# Reading a minibinder's interface with a HAD-IB hydrolase

The target was a HAD-IB family hydrolase from Spirochaetota, and the sequence used may be just one domain of the protein. The site was a mostly helical surface, rich in nonpolar side chains, with a few positively charged residues around it.

Target sequence: MTVKPFIAFFDLDHTLLDTSSGRLFIKYAYQQGMISHGELISGMLIAAIHRFGMFNTSNIFQKWAQKFAGWPETKMRDFTERFFIERVASRFRPQIVDEVRFHKARGAHTVLLSASTSYICEPARRHLSMDAVLSTTLEVENGIFTGRTRGRYCYGAEKLVRAAAYCRSMDIALSECYYYGDSFADLPVLEKIGFPVCVHPDRALRRIALQRGWRTIP

The starting design was a minibinder of 68 residues: HVDVDPLVENAEVYRFEAPGRSFLAVLAGPYAVVIENGDYELLSREEYFERVRATGLNFKVTRIPLDQ

This is the structural model for those sequences.
């Protein structure tokens, strides 16, 4: 008798990685001469407070997307492939990578669900042999970035919208699925998913996880 | 190259509230990032203080802890 597939969703930043890919990217872009000193400072400070959910980040993300208006998509892909190799590949949490492998061995469909761009996520998906990416996307016309986002910033409640839609497309219930995340901002997904897993959670999420009896990886 | 890690580690976040206006200020060394109405602006600390004073508003200021 064949076990019906289920889905295991994983956040990238502070979950699969021990750090923020956004912070790594901003530093790398500065080192490569692609952003100004002011953009480095403001970008790093905003990235540092982003995970705590203190402000609406969608307009700020749109402002950052405008920086790449006019770039060929191939240039971005090449840049983020090098970025992955040089800065990201060494930052995976071994224990969470083992969770990915465990679920794959059990027949799960493994999905990266992240606010990071598809260009940052796709090398990570490939490195871990995961099945899909649900992430923030940028608008491209004729192979060139327009400077606009495509769709909503994949954060907070939007992660639940994206996860639920993906589950429906595969005829799988959220109650059968796992979500691995670190942040109170992930609460909408964590409350609806069948098997919430809190990975090195922030203080607010840690308190809720304890109250709710949610699995926690320290 | 600039090492921004110490600036980020020591950053302080404040919420400013007055009738009809509120914003966040992220203060780090000589810099301030003001976040208001879904946008942001990088200022020197000095420019930041001058802009707040120039509003003429009495803000309620709350420090927002960033600890996990």
């Amino acid at each position: 008798m064949t076990v019906k597939p289920f889905i295991a969703f994983f956040d990238l930043d502070h979950t699969l990685l021990d750090t923020s890919s956004g912070r790594l990217f901003i530093k790398y872009a500065y080192q490569q001469g692609m952003i100004s000193h002011g953009e480095l400072i403001s970008g790093m400070l905003i990235a540092a407070i982003h995970r705590f959910g203190m402000f609406n980040t969608s307009n700020i993300f749109q402002k950052w997307a405008q920086k790449f208006a006019g770039w060929p998509e191939t240039k971005m892909r090449d840049f983020t492939e090098r970025f992955f190799i040089e800065r990201v590949a060494s930052r995976f949490r071994p224990q969470i990578v083992d969770e990915v492998r465990f679920h794959k061995a059990r027949g799960a469909h493994t999905v990266l669900l992240s606010a990071s761009t598809s260009y940052i996520c796709e090398p990570a998906r490939r490195h871990l042999s995961m099945d899909a990416v649900l992430s923030t996307t940028l608008e491209v016309e004729n192979g060139i970035f327009t400077g606009r986002t495509r769709g909503r910033y994949c954060y907070g409640a939007e992660k639940l919208v994206r996860a639920a839609a993906y589950c429906r497309s595969m005829d799988i219930a959220l109650s059968e699925c796992y979500y691995y995340g670190d942040s109170f901002a992930d609460l909408p997904v964590l409350e609806k998913i069948g098997f919430p897993v809190c990975v090195h959670p922030d203080r607010a999420l840690r308190r809720i996880a304890l109250q709710r009896g949610w699995r926690t990886i320290p | 190259h600039v090492d921004v890690d110490p600036l980020v580690e020591n950053a302080e976040v404040y919420r400013f509230e007055a009738p009809g206006r509120s914003f966040l200020a992220v203060l780090a060394g000589p810099y301030a990032v003001v976040i208001e109405n879904g946008d942001y602006e990088l200022l020197s600390r000095e420019e930041y203080f001058e802009r707040v004073r120039a509003t003429g508003l009495n803000f309620k200021v709350t420090r927002i802890p960033l600890d996990q």

Every structure and binding effect described here was computed, and none was measured.

In the starting model, the binder's strands lay against a stretch of the target that included Ile41, Leu45, Ile46 and Phe55. Its first helix reached target Leu40 and Met44, and salt bridges linked binder Asp5 to target Arg23 and Lys27, and binder Asp39 to target Lys63. A script chose the substitutions. Each variant was built on, and compared with, the best design up to that point, called the reference.

## Thr55Ser

Binder Thr55, in the second helix, had no stable contact with the target. Changing it to serine made no appreciable difference in silico, and the starting design remained the reference.

Serine was equally out of touch with the target, which probably explains why the missing methyl group mattered so little. Elsewhere, binder Leu66 lost its contact with target Met54, at no evident cost.

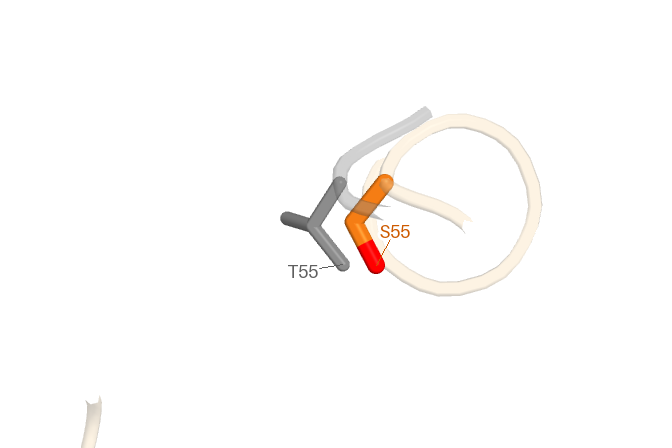
Thr55Ser, with the old side chain in gray and the new one in orange; target residues, blue in the close-ups, are too distant to appear here. Here and below, any dashes link polar atoms that lie close in one sampled model; only those that persist from model to model count as bonds in the text.

## Ala11Ile

Ala11, in a binder loop, only grazed target Leu45. The calculation had no real preference between it and isoleucine, so the substitution was not kept.

The larger side chain did rest against Leu45, but binder Val26 lost its own contact with that residue. One hydrophobic contact may simply have replaced another.

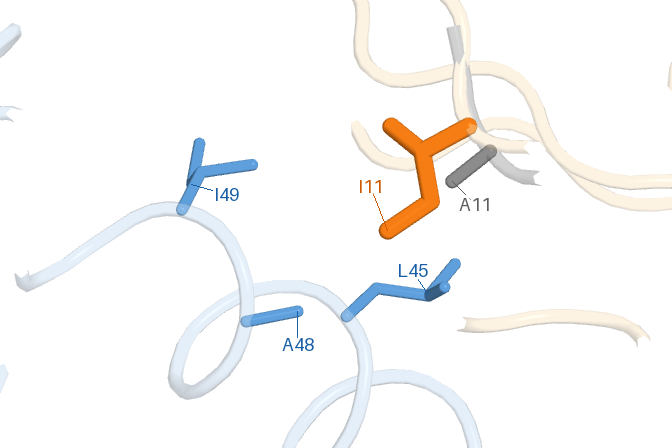
Ala11Ile with target Leu45, Ala48 and Ile49.

## His1Val

At the binder's N-terminus, His1 brushed target Gln31. A valine here was expected to leave affinity about the same, and the reference stood.

Val1 settled against target His37. Chain ends tend to be mobile, which may be why the new contact counted for little.

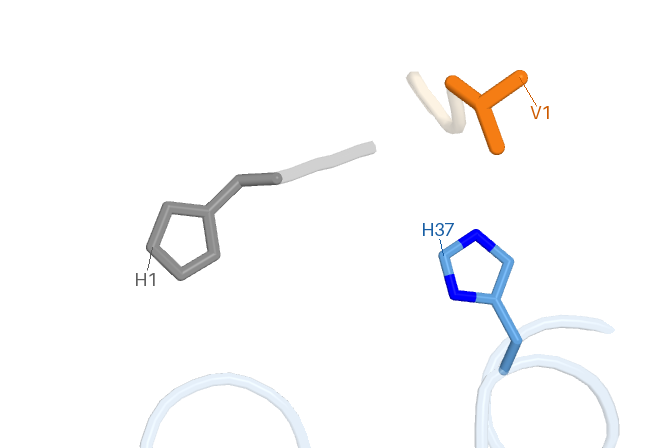
His1Val near target His37, with the old binder superimposed on the new pose.

## Leu42Ile

Binder Leu42, on the fourth strand, lay against target Gly38 and Ile41. Swapping it for its isomer, isoleucine, gave a variant that underperformed in silico and was dropped.

The isoleucine kept both contacts and added target Ser42, while binder Val2 reached target Tyr30, so lost contacts did not explain the result. Shape might: isoleucine branches closer to the backbone and may fit less comfortably over the shallow surface left by a glycine.

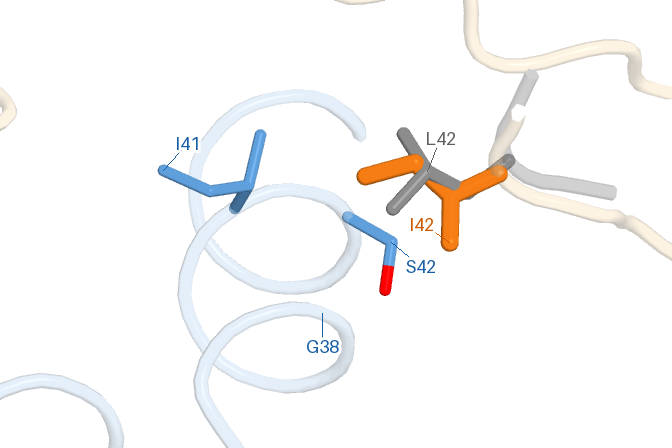
Leu42Ile with target Gly38, Ile41 and Ser42.

## Asp39Pro

On the same binder strand, Asp39 formed a salt bridge with target Lys63. Proline in its place was disfavored by the calculation and was not carried forward.

Pro39 made only a glancing contact with target Asn59, and the salt bridge was gone. Binder Tyr40 also lost its hydrogen bond to target Trp64 and its backbone hydrogen bond to Lys63, while binder Tyr31 lost its bond to target His37. New packing by binder Val26, Ile35 and Leu42 did not make up the difference. Proline both removes the charge and constrains the backbone, and either effect could have been responsible.

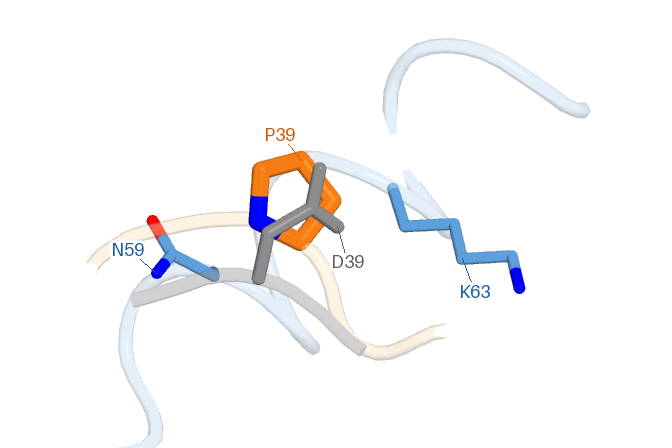
Asp39Pro with target Asn59 and Lys63.

## Val2Ile

Val2, in the binder's N-terminal loop, touched target His37. Lengthening it to isoleucine produced a near tie by the score, leaving the reference unchanged.

The new side chain leaned on target Ile41 instead. This looked like an even trade of partners near a flexible chain end.

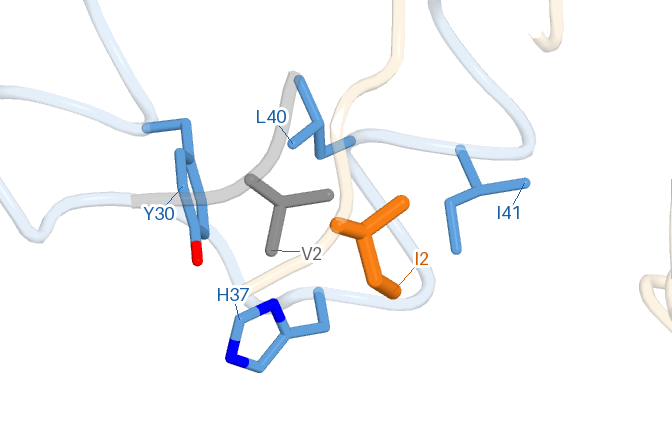
Val2Ile with target Tyr30, His37, Leu40 and Ile41.

## Ile64Leu

Toward the binder's other end, the loop residue Ile64 sat against target Met54. Leucine was expected neither to help nor to hurt, and isoleucine stayed.

Leu64 made the same contact. Methionine is flexible, and with a loop as its partner it could plausibly accommodate either isomer.

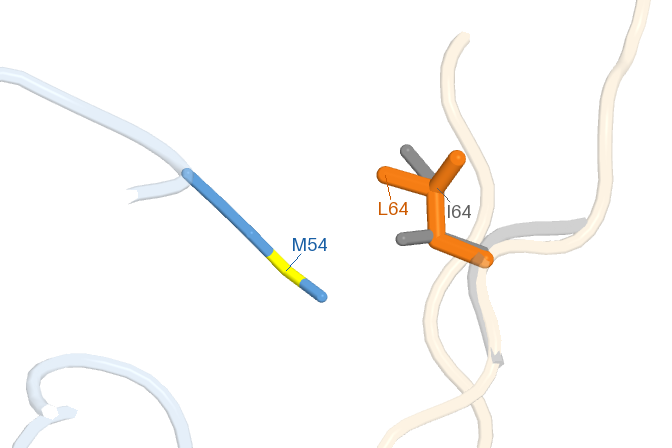
Ile64Leu beside target Met54.

## His1Thr

This variant replaced binder His1, with its faint contact to target Gln31, by threonine. It performed much like the reference in silico and was set aside.

Thr1 had no lasting contact with the target. With histidine, valine and threonine all about equal, the first position appeared to contribute little.

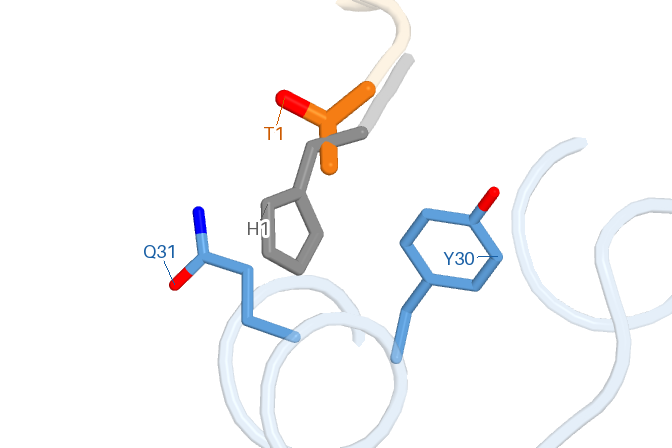
His1Thr with target Tyr30 and Gln31.

## Tyr31Asp

Binder Tyr31, on the third strand, hydrogen-bonded to target His37 and packed against target Ile41. An aspartate here was expected to reduce affinity, so the tyrosine was retained.

Asp31 still touched Ile41 but made no hydrogen bond to His37. Binder Leu42 lost contact with Ile41, although binder Leu7 gained it. The short carboxylate probably could not reproduce tyrosine's reach, and it put a charge against a nonpolar side chain that an aromatic ring had covered.

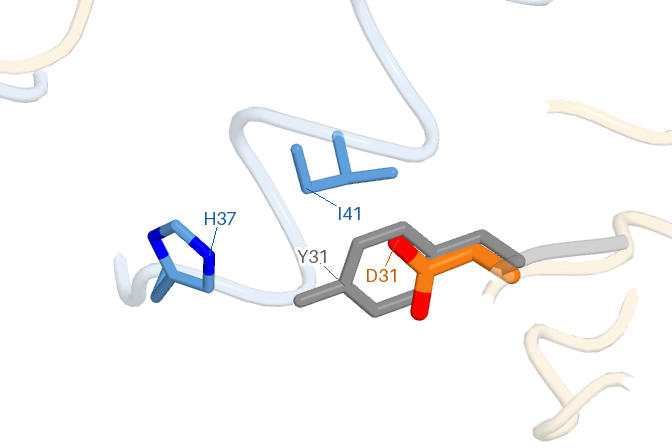
Tyr31Asp with target His37 and Ile41.

## Phe16Arg

Phe16, on the binder's first strand, made no persistent contact with the target. With arginine in its place, the variant outperformed the starting design in silico and became the new reference.

Arg16 did not engage the target either, so the contacts offered no explanation. If the position is exposed, a charged side chain might suit the binder's own surface better than an aromatic ring, but that is conjecture.

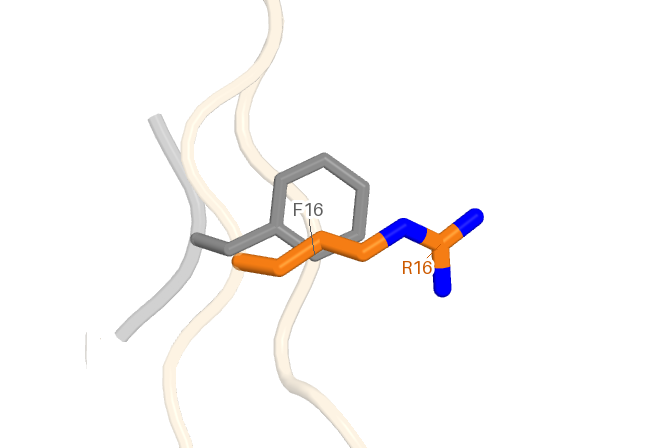
Phe16Arg, with no target residue near enough to be shown.

## Tyr40Val

Binder Tyr40, on the fourth strand, packed against target Ser42, Ile46, Ile60 and Lys63 and hydrogen-bonded to target Trp64. The valine variant was far inferior by the score, and the Phe16Arg design remained the reference.

The binder could no longer be placed on the target with confidence, so there were no reliable new contacts to read. Tyrosine had likely served as an anchor, its ring bridging nonpolar side chains and its hydroxyl supplying a polar link. Valine has neither that size nor that hydroxyl.

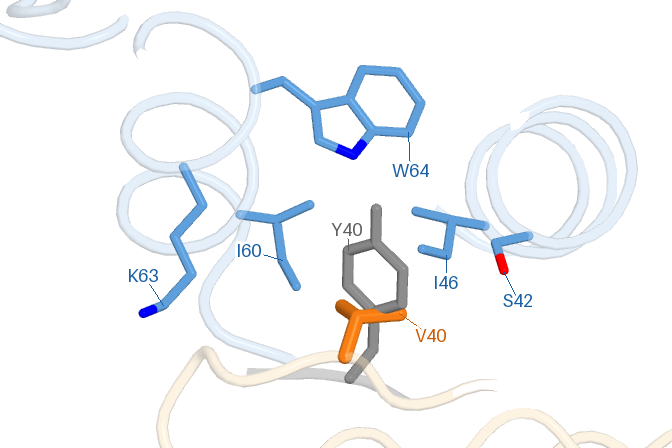
Tyr40Val with target Ser42, Ile46, Ile60, Lys63 and Trp64.

## Pro6Glu

Pro6 sat in the binder's first helix without any steady hold on the target. The calculation favored glutamate, and the design carrying Phe16Arg+Pro6Glu took over as the reference.

Glu6 formed no stable target contact, and binder Val2 lost its contact with target His37, so the gain had no obvious source at the interface. Glutamate may have suited the helix better, or its negative charge may have complemented target Arg23 and Lys27 from a distance.

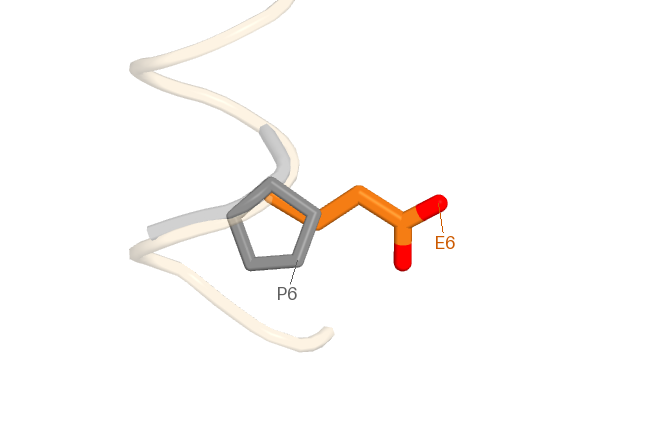
Pro6Glu, with no target residue within drawing distance.

## Tyr48Phe

Tyr48, in the binder's second helix, had no consistent contact with the target. Removing its hydroxyl by substituting phenylalanine was expected to hurt, and the change was discarded.

Phe48 also stayed clear of the target. Binder Leu42 lost contact with target Ile41, while binder Val26 gained one with target Ile49 and binder Asp5 formed a salt bridge with target Arg23. These mixed shifts gave no clear explanation, though the hydroxyl may have supported the binder's own fold.

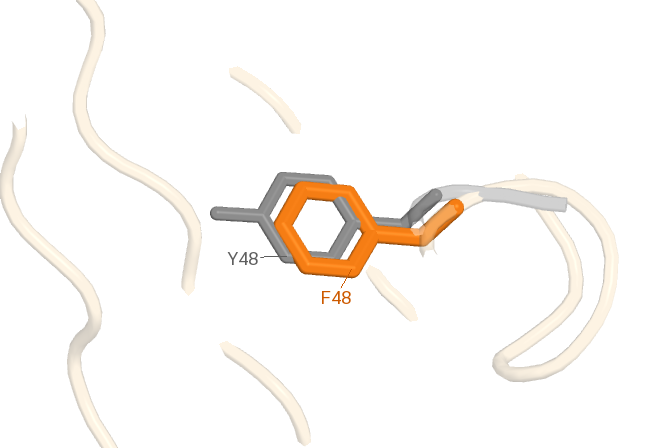
Tyr48Phe, with no target residue close enough to appear.

## Leu42Asn

Here binder Leu42, which rested on target Gly38 and Ile41, became asparagine. The variant was strongly disfavored by the calculation, and leucine stayed in the reference.

Asn42 hydrogen-bonded to target Ser42, and binder Asp5 again paired with target Arg23, but the packing on Gly38 and Ile41 disappeared. The polar gains evidently did not compensate. Together with the milder setback for isoleucine, this suggested that the spot needs a nonpolar side chain first and leucine's shape second.

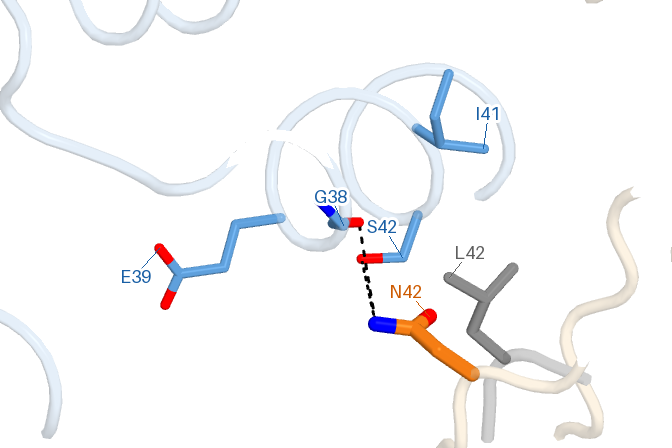
Leu42Asn with target Gly38, Glu39, Ile41 and Ser42.

## Asn10His

Asn10, in the binder's first helix, lacked any regular contact with the target. Histidine left the predicted affinity essentially where it was and was not adopted.

His10 made no steady contact either, consistent with a position that has little say in the interface.

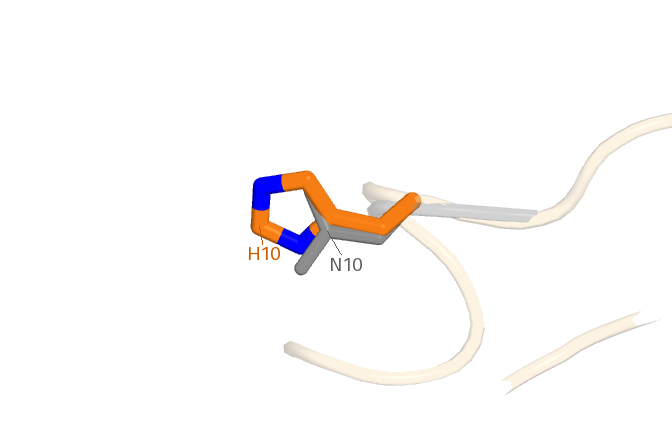
Asn10His, with no target residue in range to be drawn.

## The best design: Pro6Glu+Phe16Arg

The best design was superior to the start by the score and had a confidently predicted interface. Each of its substitutions had helped in silico when added, though neither residue made a steady contact with the target.

Final sequence: HVDVDELVENAEVYRREAPGRSFLAVLAGPYAVVIENGDYELLSREEYFERVRATGLNFKVTRIPLDQ

Most of the original interface survived. Binder Asp5 paired only with target Lys27, binder Val2 no longer touched target His37, and binder Gln68 now lay against target Arg203.

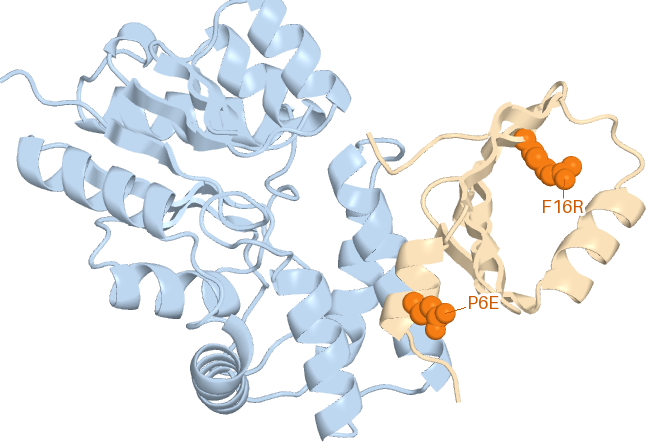
The final complex, with the target in pale blue, the binder in pale orange and the Pro6Glu and Phe16Arg side chains as orange spheres.

## What this target wants from a binder

The predictions favored a broad nonpolar face secured by a few polar links. Binder position 40 did best with tyrosine, spanning target Ile46 and Ile60 and bonding to Trp64, and position 42 with leucine over target Gly38 and Ile41. Tyrosine was also preferred at binder position 31, reaching target His37, and aspartate at position 39, opposite target Lys63.

Around these, binder Val4 and Val8 covered target Met44, binder Val26, Ala28 and Val33 covered target Leu45, and binder Leu24 and Ile35 met target Phe55. These were never varied, so their value is inferred from the models alone. Away from direct contact, the calculation favored binder Glu6, Arg16 and Tyr48, while positions 1, 2, 10, 11, 55 and 64 tolerated the alternatives tried.

The predictions argued most strongly against shrinking binder Tyr40 to valine or turning binder Leu42 into polar asparagine. They also disfavored isoleucine at 42, proline at 39, aspartate at 31 and phenylalanine at 48. An added contact was no guarantee of better predicted binding, especially when it cost the packing already in place.